Researcher: The target is a carboxymuconolactone decarboxylase-like domain-containing protein from Bacteroidota, with this sequence: MKKERINYQEAPKEIYELMLNIESYLKKCGIDHSLIELIKIRTSQINGCGYCLDMHHKDALKAGEEFKRLYLLPAWEESPVYSEKERIVLNLTEVLTKLSSSSAGVVEEAYQKMSGHYSKTQIAQIVFAICQINSWNRIAITFGNIPGSYEVG

The starting binder is: GEQERKNARSRDTFRFIARRASGLRRNGEPAVLPESSARLLRGMLRQAERDADLSDPETRREQERARRLLNELIRRAFQ

Predicted complex (target, then binder):
Amino acid sequence: MKKERINYQEAPKEIYELMLNIESYLKKCGIDHSLIELIKIRTSQINGCGYCLDMHHKDALKAGEEFKRLYLLPAWEESPVYSEKERIVLNLTEVLTKLSSSSAGVVEEAYQKMSGHYSKTQIAQIVFAICQINSWNRIAITFGNIPGSYEVG
Amino acid sequence: GEQERKNARSRDTFRFIARRASGLRRNGEPAVLPESSARLLRGMLRQAERDADLSDPETRREQERARRLLNELIRRAFQ
């Protein structure tokens, strides 16, 4: 009995235009695309956004991501298939997605780990990507967008 | 009536898609289109096509333009 609450035509196009512009920036900014997809998928797992999970799994696989790296992602801390640079970003992703549950000390620690591997510009871009997918998750969940619906028709 | 409002809404969506697809090509940054953005734009197009009465000539014309431009953008971005 699942139905969309707000479909693509019922929401202001200006919202989608702004969000799509941010996606274009993130594509061009120089952060590794595989890393961006890991951020998107892990965030969507935490937030329970099926629409975004379905989309970004397909995107990651089409781009050549290994299936094992995707299905182990909910347990990334216990899994050896991610680089140190990836693990630091996944940690920041957890912290910022669960921000209301993160103390200032936890945020500080996550930032310091990032600063050991990424420039301030790169950290800002990665934080922006985390914010962006969190926003998409909230939009898709509230609108009731159905996983895979973008392919029907 | 209601169908006229659906047609107007769909034409607005078609114009949005066409404008975005044209702008991405003209701004000197060829085919920077994330896969997820392509999926979203295709989803928008399909929804507008389902809602519209495509026997209306203006609506059909807008639909054809939007579909053509989006397909070309996607082809160039992901070839």

All structures and binding effects here are computed, not measured.

What does S37A/Q47H do to the starting binder?

Modeller: The predicted effect is strongly negative. Both residues sit in binder helix 2, where S37 only grazes target L20 and E23, and Q47 grazes target N7, Y8 and Q9. The variant has no reliable placement, which such light contacts do not explain. The starting design remains the current lead.

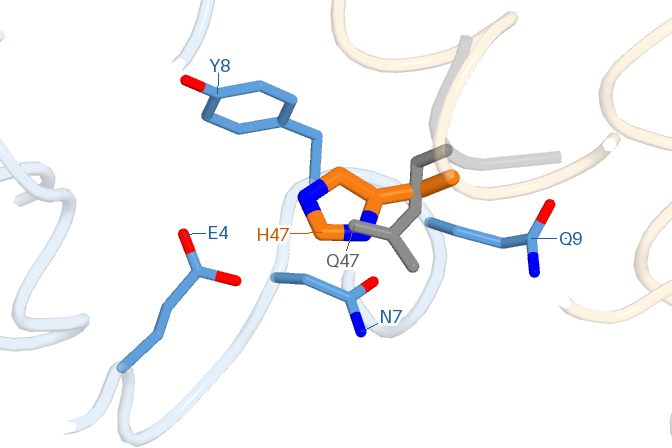
Binder Q47H near target E4, N7, Y8 and Q9, with the old side chain gray, the new one orange and target residues blue. Each close-up shows one of several predicted models, with close polar atoms joined by dashes; some don't hold up in repeat predictions, and the text doesn't count them.

Researcher: How about S10T/R39I/R46I?

Modeller: It scores far below the current lead. Binder S10, in helix 1, hydrogen-bonds to target Q9. In helix 2, R39 lies against target M55 and Y150 and forms salt bridges with D59 and E151, while R46 hydrogen-bonds to the target's Y150 backbone. Isoleucine side chains can make none of those polar links, perhaps explaining why the complex becomes uncertain.

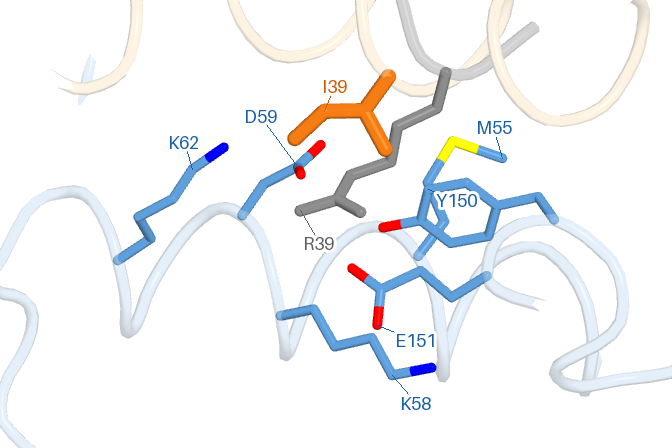
Binder R39I among target M55, D59, Y150 and E151.

Researcher: And R9L/R25L/A52G?

Modeller: Predicted binding is improved, making this the current lead. In helix 1, binder L9 rests against target Q9, which arginine only brushed. Positions 25 and 52 have no consistent target contact before or after. Elsewhere, binder D12 pairs with target K13, and the backbones of loop residues A31 and V32 hydrogen-bond to target K27 and S24, though some packing is lost. No single substitution can be credited.

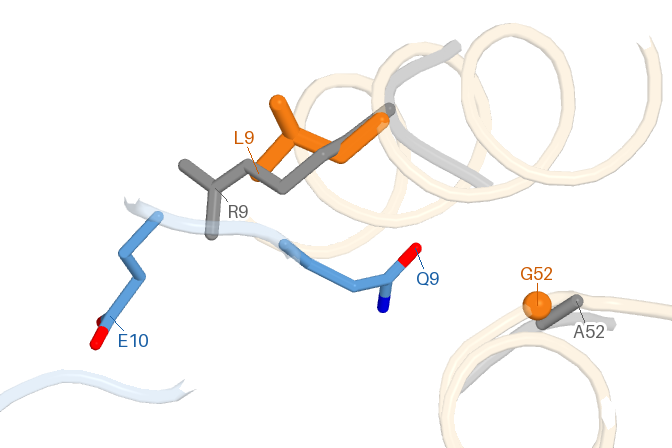
Binder R9L and A52G, shown with target Q9 and E10.

Researcher: What happens with F16H/R39L?

Modeller: It ranks far worse and cannot be positioned with confidence. Binder F16, in helix 1, covers target K13, Y16, E17 and L20, a patch that probably suits a hydrophobic ring better than polar histidine. Leucine at binder position 39 also cannot keep the salt bridge to target D59. Either could matter.

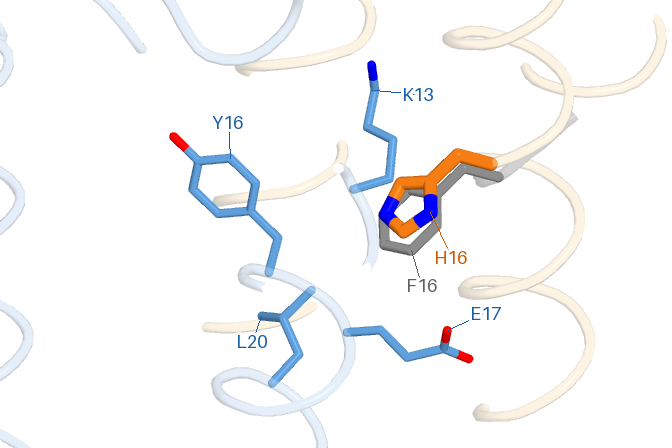
Binder F16H, overlaid on the earlier design's pose, by target K13, Y16, E17 and L20.

Researcher: How does R20F/P34A fare?

Modeller: It is predicted to bind more tightly and becomes the current lead. In helix 1, binder F20 gives up arginine's hydrogen bonds to target N21 and the L20 backbone, but keeps the nonpolar contact with L20. Loop residue A34 only skims target E23 and K27, where proline sat snugly. Binder L40 and L41 gain contacts with target Y16 and L20, respectively, so the pair may improve hydrophobic fit.

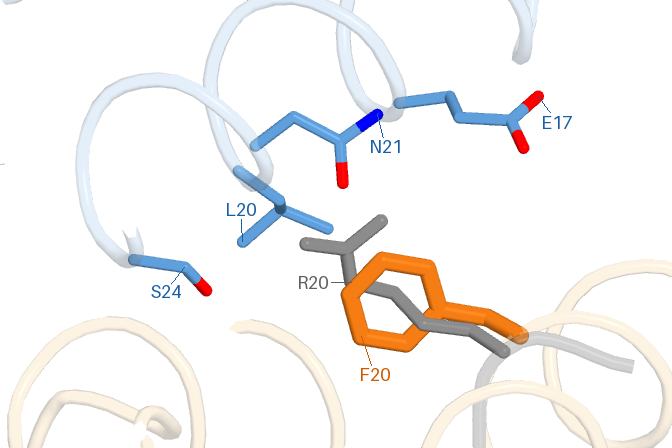
Binder R20F beside target E17, L20, N21 and S24.

Researcher: What about L41M/R46P?

Modeller: Predicted binding is sharply reduced, with no dependable pose. Binder L41 leans on target L20, and R46 hydrogen-bonds to the backbone of target Y150 and E151. Proline cannot supply those bonds and may distort helix 2, though the methionine could contribute too.

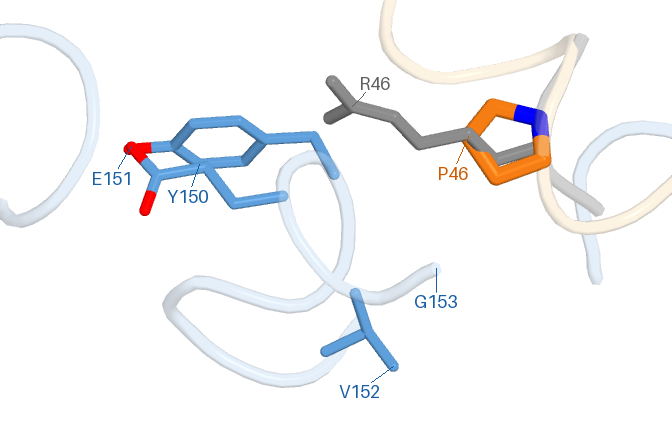
Binder R46P, superposed on the earlier design's pose, near target Y150, E151, V152 and G153.

Researcher: What does G23R/A31P/D51E give?

Modeller: Predicted binding is essentially unchanged, so the current lead stays. Binder R23, in helix 1, adds a salt bridge to target E17 and a hydrogen bond to N21. P31 loses the loop's backbone bond from that position to target K27, while E51 preserves aspartate's bond to target Q9. Gains and losses may cancel.

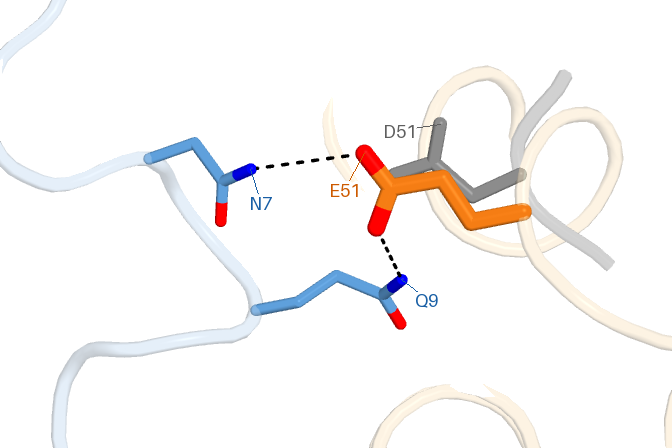
Binder D51E next to target N7 and Q9.

Researcher: And L9E/A34P/E35P?

Modeller: This candidate scores far below the current lead. Binder P34 restores packing against target E23, S24 and K27, but E9 largely lets go of target Q9. At the start of helix 2, P35 loses glutamate's salt bridge to target K62. Binder T13 and A31 also lose hydrogen bonds to target K13 and K27. The losses apparently outweigh the restored packing.

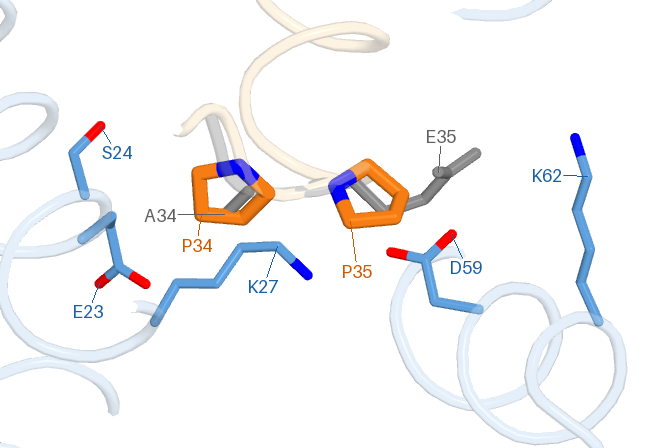
Binder E35P and A34P with target E23, S24, K27, D59 and K62.

Researcher: How does R19P/F20M/E35D compare?

Modeller: It ranks much worse, and its placement is unreliable. The substitutions affect binder R19's salt bridge to target E17, F20's contact with target L20, and E35's salt bridge to target K62. Proline may also disrupt helix 1, but the causes cannot be separated.

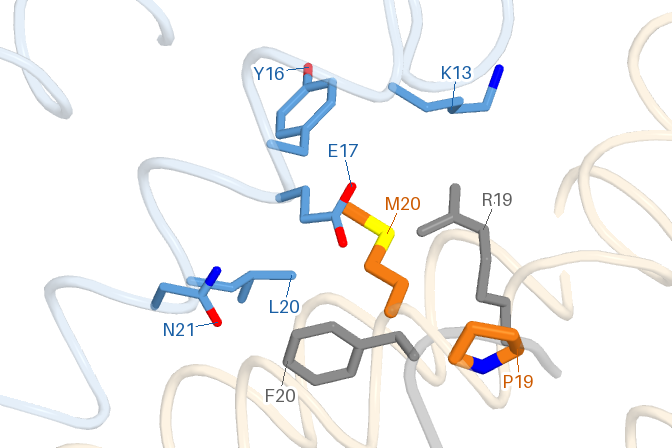
Binder F20M and R19P, overlaid on the earlier design's pose, near target Y16, E17, L20 and N21.

Researcher: What about S10A/V32Q/A34S?

Modeller: The predicted effect is large and negative. Binder Q32 keeps valine's contacts with target S24 and K28, and S34 is as peripheral as alanine. The clearest change is at binder position 10, where alanine loses both side-chain and backbone hydrogen bonds to target Q9. That is a plausible cause, though not an isolated one.

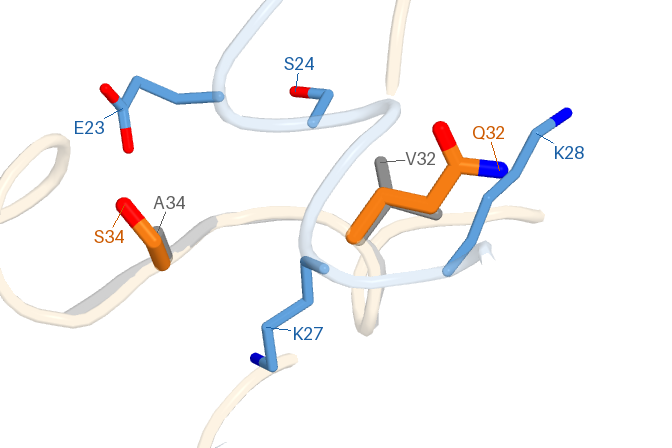
Binder V32Q and A34S by target E23, S24, K27 and K28.

Researcher: And R19L/E35D?

Modeller: It is predicted to bind far more weakly, again without a trustworthy pose. Binder L19 cannot pair with target E17, and the shorter D35 might struggle to reach target K62 while still lying near the negative D59. Both candidates containing E35D also replace R19, so their effects remain entangled.

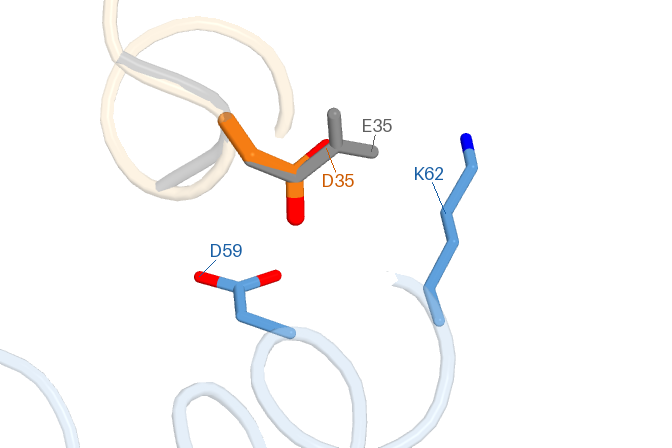
Binder E35D, superposed on the earlier design's pose, beside target D59 and K62.

Researcher: What comes of E35N/L40W/R46Y?

Modeller: It ranks worse. In helix 2, binder W40 extends leucine's contacts with target Y16 and W136 to Y8 and L20. However, neutral N35 loses the salt bridge to target K62, and Y46 trades arginine's bonds to the target backbone for contact with V152. Binder L9 and S10 also release target Q9. Broader packing seems not to repay the polar losses.

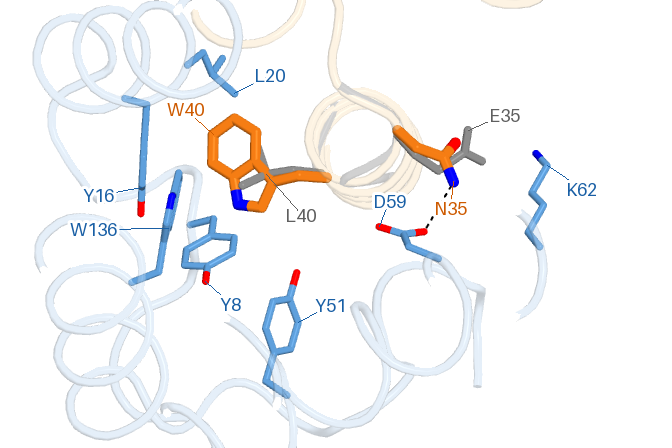
Binder L40W and E35N with target Y8, Y16, L20, D59, K62 and W136.

Researcher: How about L9R/V32A?

Modeller: It scores level with the current lead, which is retained. Binder A32 keeps the backbone bond to target S24 and the contact with K28, suggesting that valine's bulk is dispensable. Restoring binder R9 loosens contact with target Q9, casting doubt on leucine as the sole source of the earlier gain.

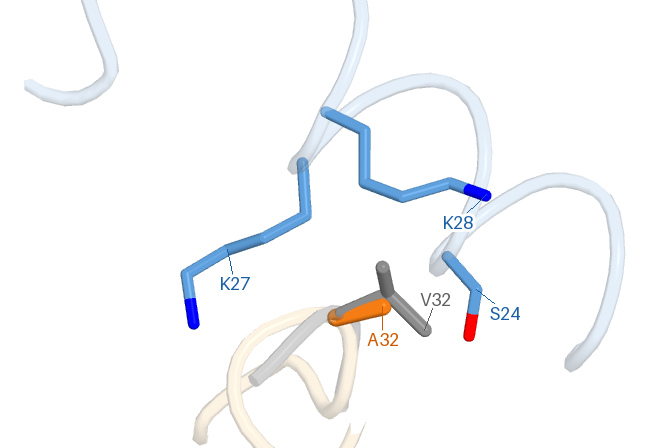
Binder V32A near target S24, K27 and K28.

Researcher: What does L40E/L41M/R50H do?

Modeller: Predicted binding is greatly reduced. Binder E40 hydrogen-bonds to target Y16 and Y51, but placing a charge among aromatic rings is probably costly. M41 nearly loses contact with target L20, and H50 drops arginine's bond to the target's V152 backbone. Binder S10 also loses its bonds to target Q9.

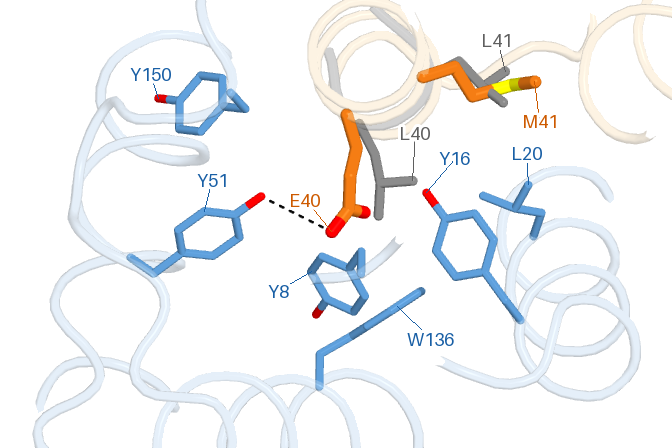
Binder L40E and L41M among target Y8, Y16, L20, Y51 and W136.

Researcher: And L9Q/A31D?

Modeller: Predicted binding is about unchanged, and neither substitution is kept. The binder's new glutamine lies against target Q9 as leucine does. Binder D31 retains the backbone bond to target K27 and adds a salt bridge to K28, which may be worth little if exposed to water.

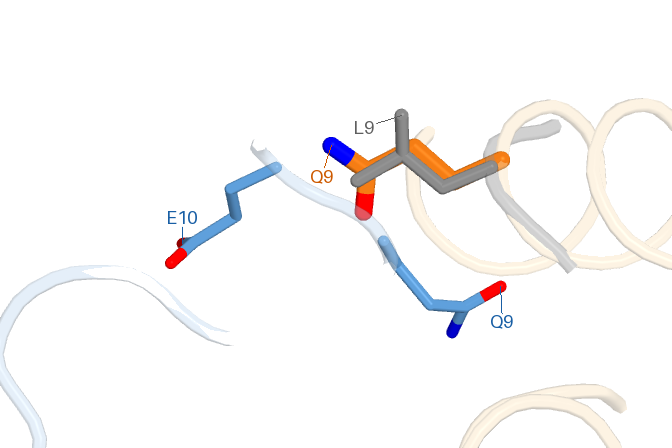
Binder L9Q beside target Q9 and E10.

Researcher: How does L9M/F16Q/A48L fare?

Modeller: It scores far below the current lead, with no convincing bound arrangement. Binder position 9 has tolerated other residues, and A48 only grazes target Q9, although leucine might crowd it. Losing binder F16's ring against target K13, E17 and L20 is a likely cause, consistent with the candidate containing F16H.

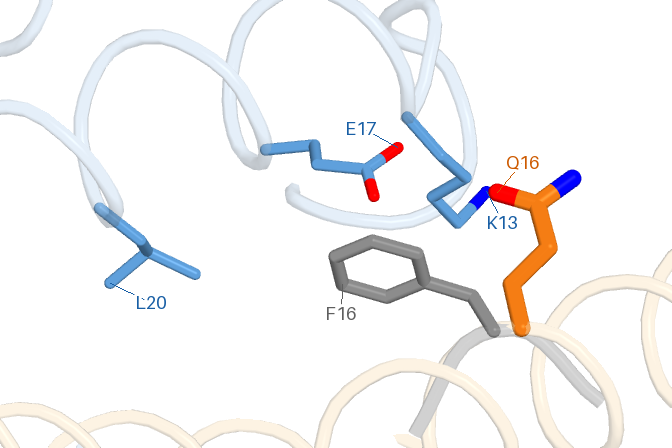
Binder F16Q, overlaid on the earlier design's pose, by target K13, E17 and L20.

Researcher: What about G23R/L40I/D51E?

Modeller: The predicted effect is positive, and this becomes the current lead. Binder R23 forms a salt bridge with target E17, and E51 keeps the bond to target Q9. Branched I40 retains contact with target W136 while exchanging Y16 for Y8 and M55. G23R/D51E made no net difference alongside A31P, so the gain could reflect isoleucine's fit, keeping A31, or both.

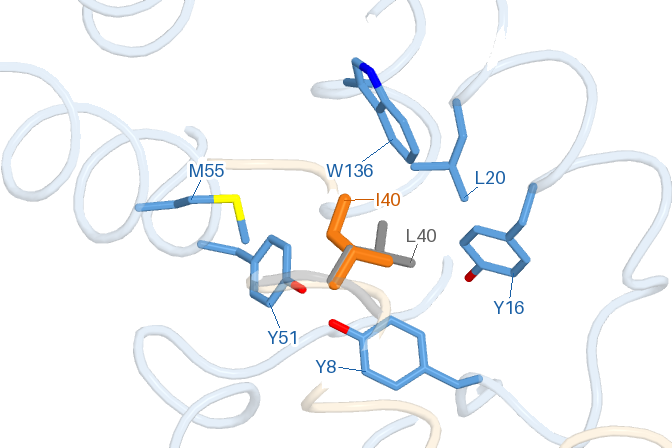
Binder L40I among target Y8, Y16, M55 and W136.

Researcher: Which design is best overall?

Modeller: That candidate, which ranks far better than the start and has a confidently predicted interface. It carries R9L/R20F/G23R/R25L/P34A/L40I/D51E/A52G.

Its sequence is: GEQERKNALSRDTFRFIARFASRLLRNGEPAVLAESSARILRGMLRQAEREGDLSDPETRREQERARRLLNELIRRAFQ

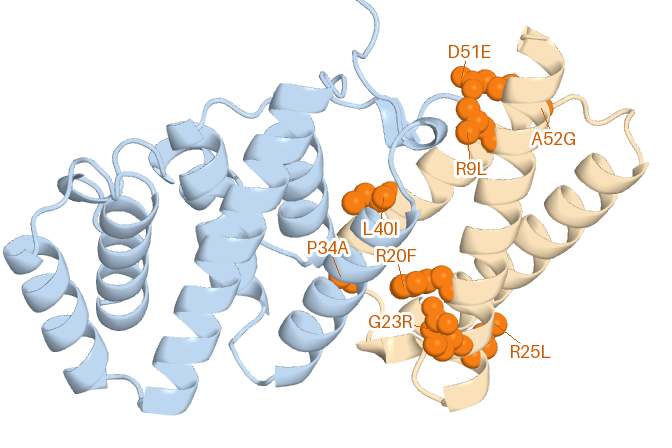
The final complex, with the target pale blue, the binder pale orange and side chains that differ from the start as orange spheres.

Researcher: What does this target want from a binder?

Modeller: The predictions favor a hydrophobic center: binder F16 against target K13 and E17, F20 and L41 against target L20, I40 against target Y8, M55 and W136, and M44 against target Y8 and Y16.

Around it, they favor complementary charges: binder D12 for target K13, R23 for E17, E35 for K62, and R39 for D59 and E151. Binder S10, T13 and E51 hydrogen-bond to target Q9, and R46 to the target's E151 backbone. The binder loop holds target S24 and K27 through its backbone, and positions 9, 31 and 32 tolerate some variety.

The predictions argue against polar residues at binder position 16, a charge at 40, methionine at 41, prolines in the helices, and replacing S10, R19, E35, R39 or R46. Since every substitution came with others, these preferences are inferences from combinations.